The starting design was a 64-residue minibinder with three helices, directed against transcription elongation factor GreA. It had no settled place on the target, as the modelling could not position it with confidence. All structures and binding outcomes described here were computed, not measured.

Target sequence: MAEEEKAVLLTQAAYDKLKEELAWREGDYRDEITERIATARAEGDLSENGGYQAAREEQGKNEGRINELTVKLRNAKILKAPPKGKVGNGSLVTLELAGKEVQYVLGARDIAVATDYEVISPESPIGAAIMGAKAGSTVTYKTPTGREISVTIKEAKPLK

Starting binder: PPPSAFSAEYLREEYGFDDPEDIAAIRYLLLQWVPGEPLSPSDRKRLPVFDRFLDRLEAREAAQ

Here is the predicted structure of the unmutated complex.
């Protein structure tokens, strides 16, 4: 059995944004690139045509991204909204870290397409340490070099 | 926009890190790295840089 790519956990907003990108790349953008190629051919000497070469490069990039998005969306699962006051996948958390208040979204990197907040991985040491913790509690996590850092969860709420 | 995380500008201004690759490694190791996954040669080489960040972070906390 071939190893399948692991499911990607997305917010509904991130899923919708990626789906919109795919539709644009398969539709209007693909057509635009095709027209740029046709225009460049009509201008004559293709060996000297930087516009033609750039359009062909963009075509390749667009088709590659289409393939990537198609697979990702097929394997995606929509996160359920986490409860208020408890950290979960899709939470917007307010943390006190090293004496500084910071805000992050806990989730897969692709969630960043739909939010201006910085996203941290729930599998990272800090993400794993805060997962499931209640607002008001303090947890520690161990860095890759073996040190322990304290984190206080000041607030946790659903991003959506 | 939300309050700053340990952004590149913050690490530069408040912690004195200048090298973009060092900054990228600090942020990755702090926010994204998963235990058990292999580090790139670049990030592995920069584990001492990450420790210096942690030293400075502890020093700032102690001075507060």
């Amino acid at each position: 059995m071939a190893e399948e790519e692991k499911a990607v956990l997305l917010t509904q907003a991130a899923y919708d944004k990626l789906k919109e990108e795919l539709a644009w790349r398969e539709g209007d953008y693909r057509d635009e690139i095709t027209e740029r190629i046709a225009t460049a051919r009509a201008e004559g000497d293709l060996s000297e045509n930087g516009g033609y070469q750039a359009a062909r490069e963009e075509q390749g990039k667009n088709e590659g991204r289409i393939n990537e998005l198609t697979v990702k969306l097929r394997n995606a699962k929509i996160l359920k909204a986490p409860p208020k006051g408890k950290v979960g996948n899709g939470s917007l958390v307010t943390l006190e870290l090293a004496g500084k208040e910071v805000q992050y979204v806990l989730g897969a990197r692709d969630i960043a397409v739909a939010t201006d907040y910085e996203v941290i991985s729930p599998e990272s040491p800090i993400g794993a340490a805060i997962m499931g913790a209640k607002a008001g509690s303090t947890v520690t996590y161990k860095t890759p070099t073996g040190r322990e850092i304290s984190v206080t969860i000041k607030e946790a709420k659903p991003l959506k | 926009p939300p309050p700053s995380a340990f952004s590149a500008e913050y690490l530069r201004e408040e912690y004195g890190f200048d090298d973009p690759e060092d900054i990228a490694a600090i942020r990755y190791l702090l926010l994204q790295w998963v235990p058990g996954e292999p580090l790139s040669p670049s990030d592995r080489k920069r584990l001492p840089v990450f420790d210096r960040f942690l030293d400075r972070l502890e020093a700032r906390e102690a001075a507060q």

Each mutant was made from the best design so far, called the reference, and compared with it.

The first mutant combined tyrosine 10 to glutamate with aspartate 55 to tyrosine, and the predicted verdict was a roughly equivalent binder. Glu10, in helix 1, formed a salt bridge with the target's Lys100, while Tyr55, in helix 3, only grazed the target's Arg147. The charge pairing brought no evident overall gain, and neither edit was kept.

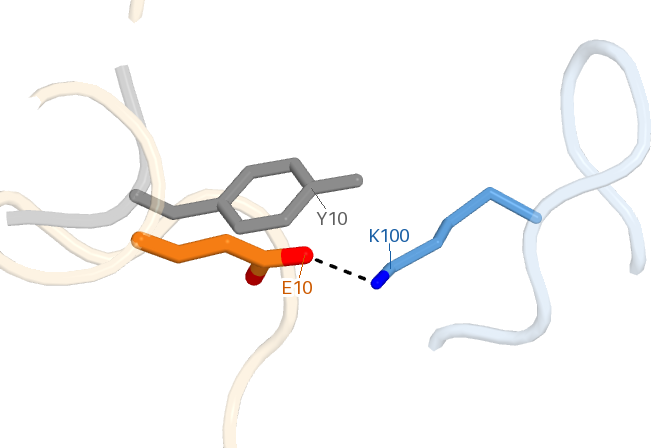
Tyrosine 10 to glutamate beside the target's Lys100, with the old side chain in gray, the new one in orange and the target in blue. Only one of the repeated predictions is pictured each time, with dashes for its possible hydrogen bonds; the description keeps to bonds found in a majority of the models.

Carrying valine 34 to isoleucine and glutamate 61 to alanine, the binder was essentially unchanged in predicted binding. Position 34 lay in the loop after helix 2 and position 61 in helix 3, but without a reliable placement neither could be assigned contacts. The starting design remained the reference.

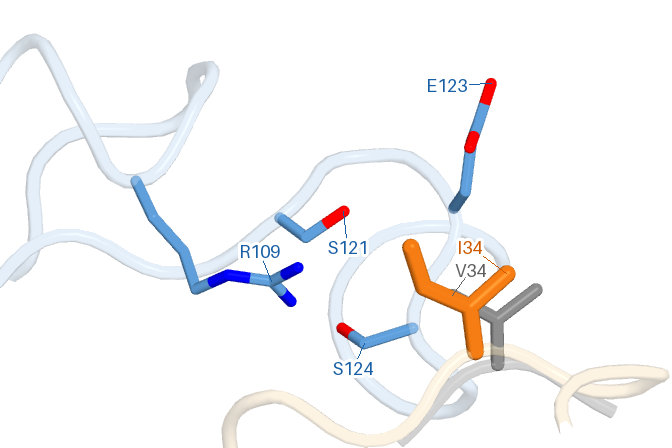
Valine 34 to isoleucine, with the target's Arg109, Ser121, Glu123 and Ser124.

The predicted affinity conferred by valine 34 to isoleucine alone far exceeded that of the reference. The binder now took a defined position, with Ile34 against the target's Glu123 and Ser124. Isoleucine keeps valine's branched shape and adds one carbon, which may have given the loop enough reach to seat itself. The comparison also implied that alanine at binder position 61 had cancelled this benefit. This mutant became the reference.

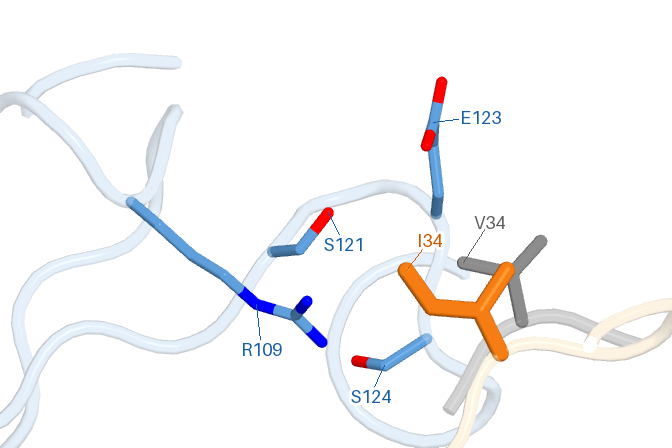
Valine 34 to isoleucine near the target's Arg109, Ser121, Glu123 and Ser124.

Calculations indicated that tyrosine 10 to arginine disfavored complex formation. The tyrosine had rested on the target's Lys100, whereas arginine found no lasting partner, plausibly because the two positive charges repelled. The binder's Glu14 gained a salt bridge to that lysine and its N-terminal contacts rearranged, but the edit was dropped.

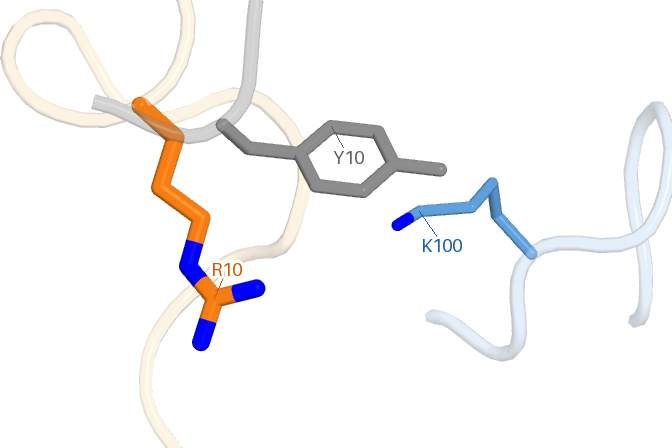
Tyrosine 10 to arginine beside the target's Lys100.

For glutamine 32 to glycine with tryptophan 33 to tyrosine, the computed verdict was a greatly impaired binder. In the reference, Gln32 of helix 2 hydrogen-bonded through its backbone to the target's Arg109 and through its side chain to the backbone of the target's Val119. Trp33, in the following loop, lay against the target's Pro125 and Pro144, whose rings suit a broad aromatic face. With both side chains reduced, the binder could no longer be placed reliably, though either edit could have been responsible.

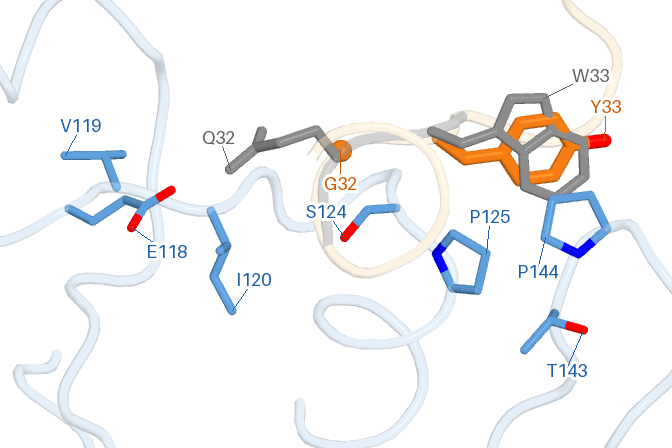
Glutamine 32 to glycine and tryptophan 33 to tyrosine, with target residues including Val119, Pro125 and Pro144.

With alanine 5 to valine and glutamate 37 to lysine, the binder was severely impaired in predicted binding. Both were loop positions: Ala5 had sat against the target's Val102, and Glu37 had brushed the target's Arg109. The mutant had no dependable placement. Crowding by the valine or repulsion between the new lysine and that arginine were possible causes that this pair could not separate.

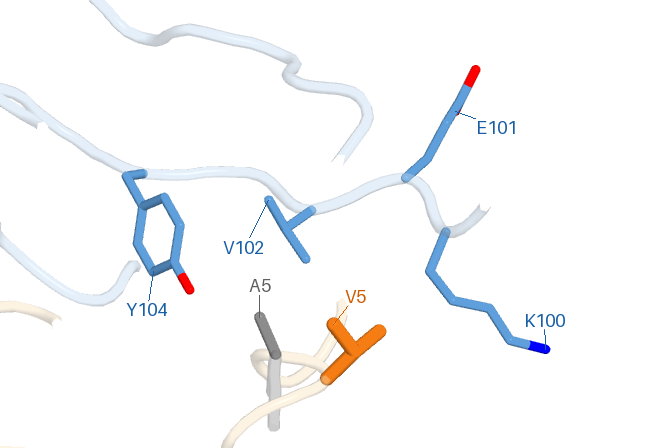
Alanine 5 to valine, with the target's Lys100, Glu101, Val102 and Tyr104.

The modelled affinity conferred by glutamine 32 to asparagine and tryptophan 33 to arginine trailed far behind that of the reference. The binder again lost its defined position. One edit shortened the amide that had reached the target's Val119, and the other put a flexible, charged chain where an aromatic ring had met the target's prolines. Either or both may have mattered.

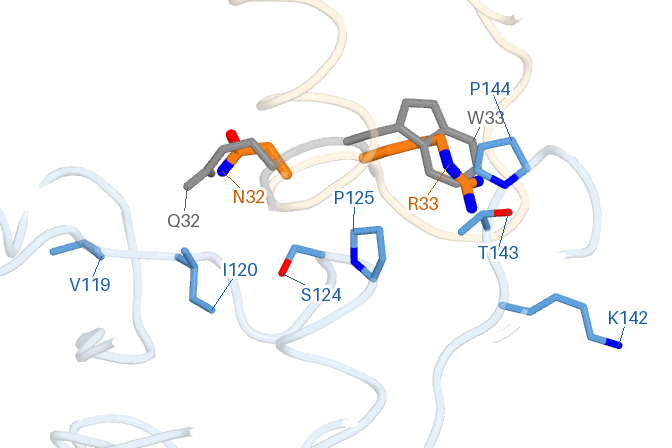
Glutamine 32 to asparagine and tryptophan 33 to arginine, with target residues including Val119, Pro125 and Pro144.

On its own, glutamine 32 to asparagine was calculated to disfavor complex formation. The hydrogen bonds to the target's Arg109 and Val119 gave way to a faint contact with its Ser124, suggesting that asparagine, one carbon shorter, could not span the gap. The binder stayed docked, and its Trp33 gained contact with the target's Thr143. This milder loss implied that replacing the tryptophan had added to the damage in the previous mutant.

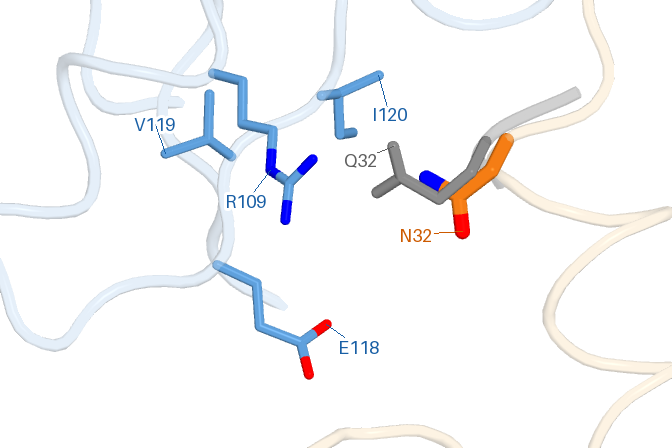
Glutamine 32 to asparagine, with the target's Arg109, Glu118, Val119 and Ile120.

Serine 4 to proline with tyrosine 10 to phenylalanine gave a predicted improvement in binding. Position 4, in the N-terminal loop, made no persistent contact before or after, and Phe10 leaned on the target's Lys100 as tyrosine had. The binder's Ala5 shifted from the target's Val102 to Lys100, while its Pro2 and Phe6 left the target's Tyr117 and Ala98, respectively. Proline may have stiffened the loop, but the contacts did not clearly explain the gain. Both edits passed into the new reference.

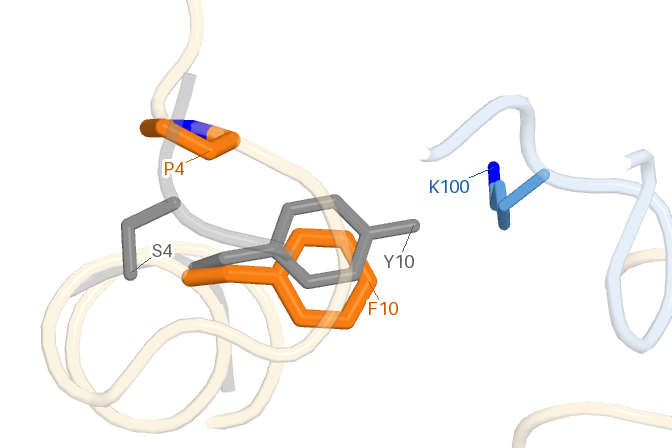
Serine 4 to proline and tyrosine 10 to phenylalanine, with the target's Lys100.

Carrying glutamate 61 to phenylalanine, the binder was predicted to bind far more weakly than this reference. Glu61 had lain against the target's Gly99; the ring met the neighboring Ala98 instead, and the binder's Ala5 and Phe6 lost contact with the target's Lys100. Together with the earlier alanine result, this suggested that the position preferred a polar or charged side chain to a hydrophobic one.

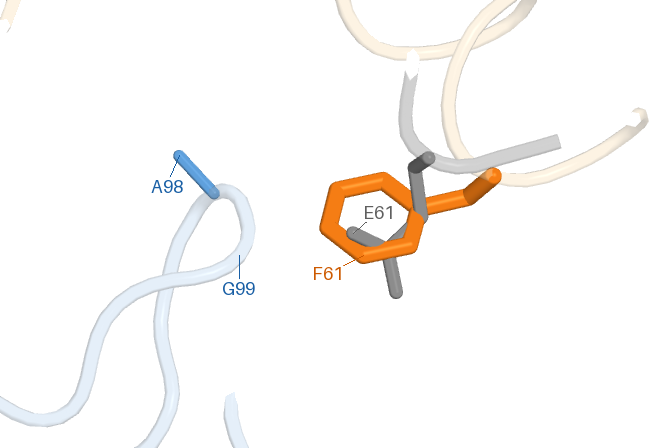
Glutamate 61 to phenylalanine beside the target's Ala98 and Gly99.

The computed affinity with leucine 29 to isoleucine fell far below that of the reference. Either side chain at this helix 2 position touched the target's Pro144. However, the binder's Leu30 lost its backbone hydrogen bond to the target's Tyr141 and its Ala5 left the target's Lys100, although its Leu31 gained contact with the target's Ile120. Branching closer to the backbone may have nudged the helix out of alignment.

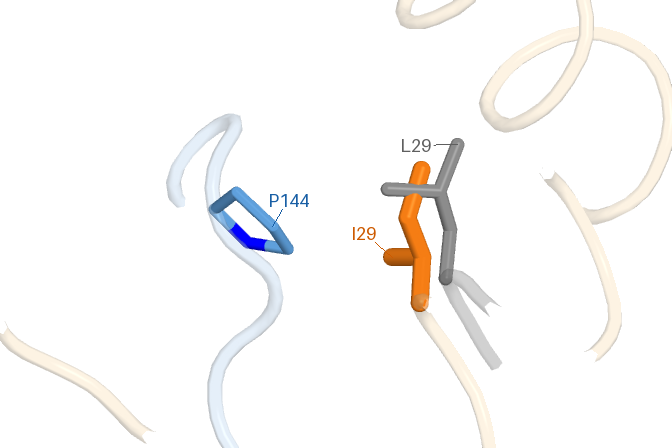
Leucine 29 to isoleucine beside the target's Pro144.

Calculations indicated that aspartate 55 to tryptophan strongly disfavored the complex. Asp55 had tied helix 3 to the target's Arg147 through a salt bridge, and with tryptophan no trustworthy binding arrangement emerged. Loss of the negative charge, added bulk or both could have accounted for this.

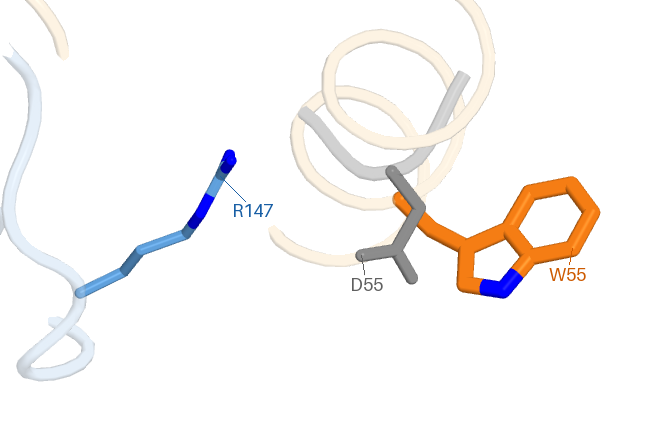
Aspartate 55 to tryptophan beside the target's Arg147.

For glutamine 32 to tyrosine, the predicted verdict was a much poorer binder. Tyrosine made a hydrogen bond to the target's Glu118 but gave up those to its Arg109 and Val119, and the binder's N-terminal contacts shifted. Since shorter and bulkier polar residues had both fared worse, the site appeared to depend on glutamine's particular reach and shape.

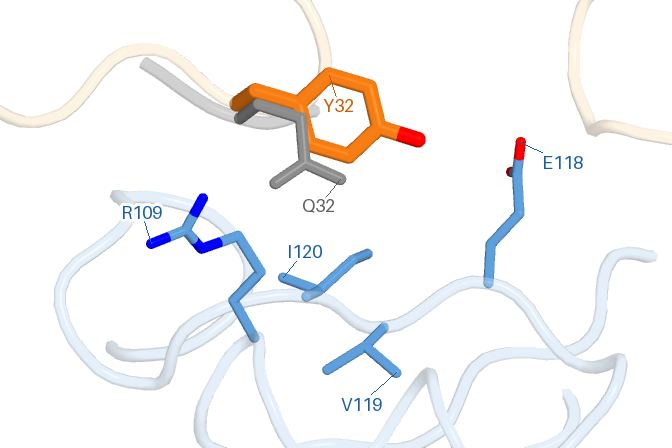
Glutamine 32 to tyrosine, with the target's Arg109, Glu118, Val119 and Ile120.

Bearing aspartate 55 to leucine, the binder was greatly impaired in modelled binding. Leucine still lay against the target's Arg147 but could not form the salt bridge. Because leucine is much closer to aspartate in shape than tryptophan is, the missing charge was the likelier common cause of both losses.

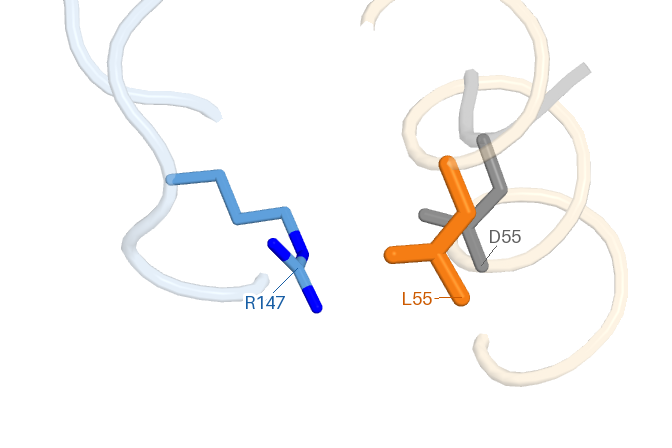
Aspartate 55 to leucine beside the target's Arg147.

The affinity expected from glutamine 32 to tyrosine with isoleucine 34 to arginine was far lower than the reference's. Where Gln32 had supplied hydrogen bonds and Ile34 had met the target's Glu123 and Ser124, no reliable interface remained. The tyrosine had already been very costly alone, so the arginine's share was uncertain.

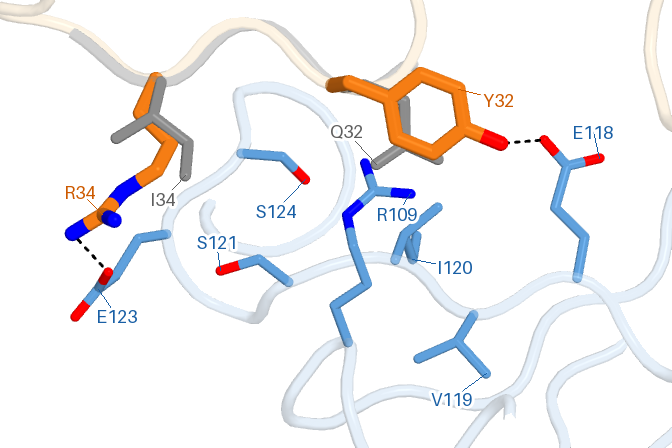
Glutamine 32 to tyrosine and isoleucine 34 to arginine, with target residues including Arg109, Val119, Glu123 and Ser124.

Isoleucine 34 to tyrosine was computed to work strongly against complex formation. The packing against the target's Glu123 and Ser124 disappeared along with the binder's defined position. Valine had seemed too small here, and tyrosine was perhaps too large or too flat, pointing to a narrow tolerance of shape.

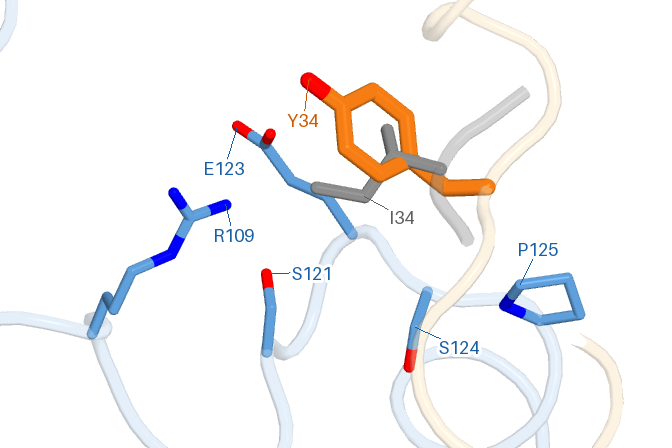
Isoleucine 34 to tyrosine, with the target's Arg109, Ser121, Glu123, Ser124 and Pro125.

Tyrosine 15 to phenylalanine yielded a binder predicted to be far weaker. Neither residue at this helix 1 position held a consistent target contact, so direct contacts did not explain the cost of removing the hydroxyl. Elsewhere, the binder's Phe6 left the target's Lys100 and Val102, and its Pro2 and Ala5 found new partners, hinting at an indirect effect. Tyrosine was retained.

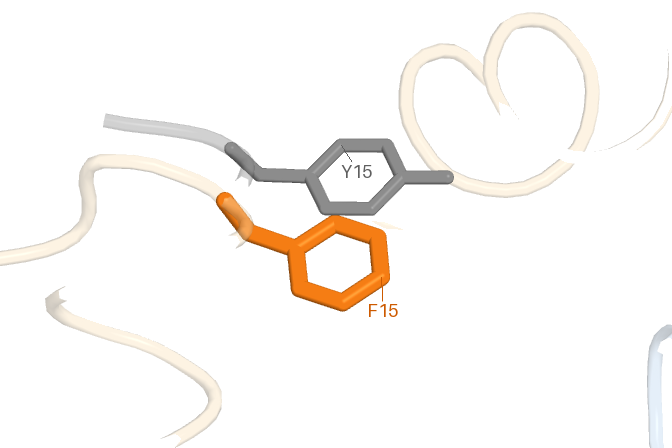
Tyrosine 15 to phenylalanine, with no target residue near enough to be drawn.

Carrying phenylalanine 6 to valine, the binder was improved in predicted binding. Phe6 had spread across the target's Leu97, Lys100 and Val102. Val6 kept only the first of these contacts, but its backbone hydrogen-bonded to the target's Tyr104. The binder's Pro3 settled against the target's Asp116 and Tyr117 and its Pro4 against the target's Val102, while its Ala5 left the target's Lys100. The smaller side chain probably let the whole loop lie closer to the target's strand. This mutant became the reference.

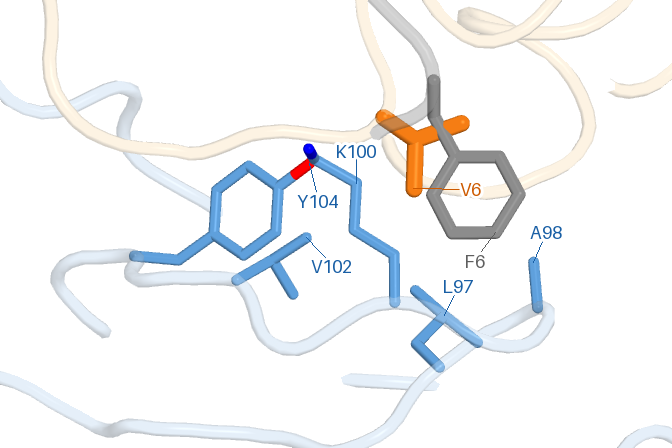
Phenylalanine 6 to valine, with the target's Leu97, Ala98, Lys100, Val102 and Tyr104.

The predicted affinity conferred by proline 3 to leucine and valine 6 to phenylalanine trailed that of the reference. Leu3 did not keep proline's contacts with the target's Asp116 and Tyr117. Phe6 recovered its broader packing but lost the hydrogen bond to the target's Tyr104, and the backbone pairing between the binder's Pro4 and the target's Gln103 also vanished. Undoing the previous edit could have explained the decline, leaving the leucine's effect unresolved. Neither edit was kept.

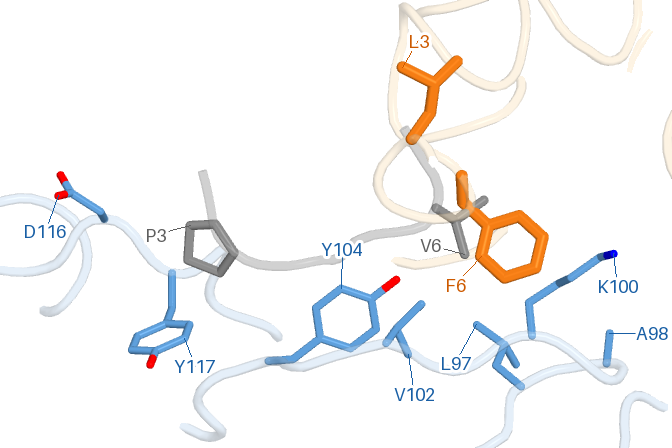
Proline 3 to leucine and valine 6 to phenylalanine, with target residues including Leu97, Val102, Tyr104, Asp116 and Tyr117.

The best design overall carried serine 4 to proline, phenylalanine 6 to valine, tyrosine 10 to phenylalanine and valine 34 to isoleucine. It had a confidently modelled interface and was predicted to bind far better than the starting design.

Final binder: PPPPAVSAEFLREEYGFDDPEDIAAIRYLLLQWIPGEPLSPSDRKRLPVFDRFLDRLEAREAAQ

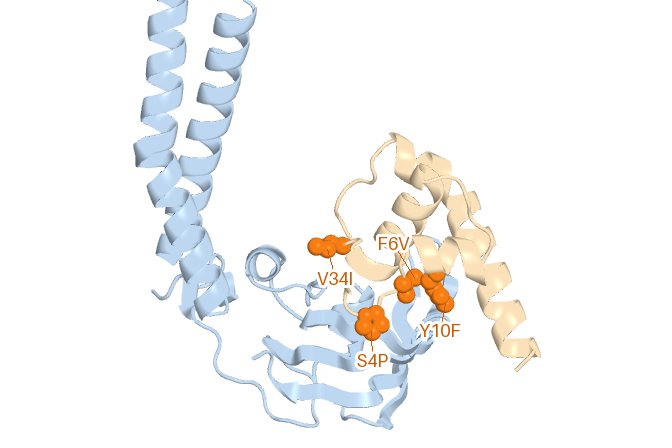
The whole final complex, with the target in pale blue, the binder in pale orange and the side chains that differ from the start as orange spheres.

Against this target, the predictions favored a closely fitted helix 2 and following loop. That meant leucine at binder position 29 against the target's Pro144, glutamine at 32 reaching the backbone of its Val119, tryptophan at 33 on its Pro125 and Pro144, and isoleucine at 34 against its Glu123 and Ser124. On helix 3 they favored negative charge facing the target's Arg147. The binder's Asp51, Asp55 and Glu58 all formed salt bridges with it, although only Asp55 was tested.

Near the binder's N terminus, the predictions favored a compact valine at position 6, in a proline-rich loop whose backbone could hydrogen-bond to the target's Gln103 and Tyr104. An aromatic ring at binder position 10 suited the target's Lys100. Tyrosine was preferred at binder position 15, and in the final complex it hydrogen-bonded to the backbone of the target's Ala98, a possible reason for the value of its hydroxyl.

The binder changes that the predictions argued against were arginine at 10, branching next to the backbone at 29, shorter or bulkier replacements at 32, a smaller or aromatic side chain at 34, and hydrophobic residues in place of the acids at 55 and 61.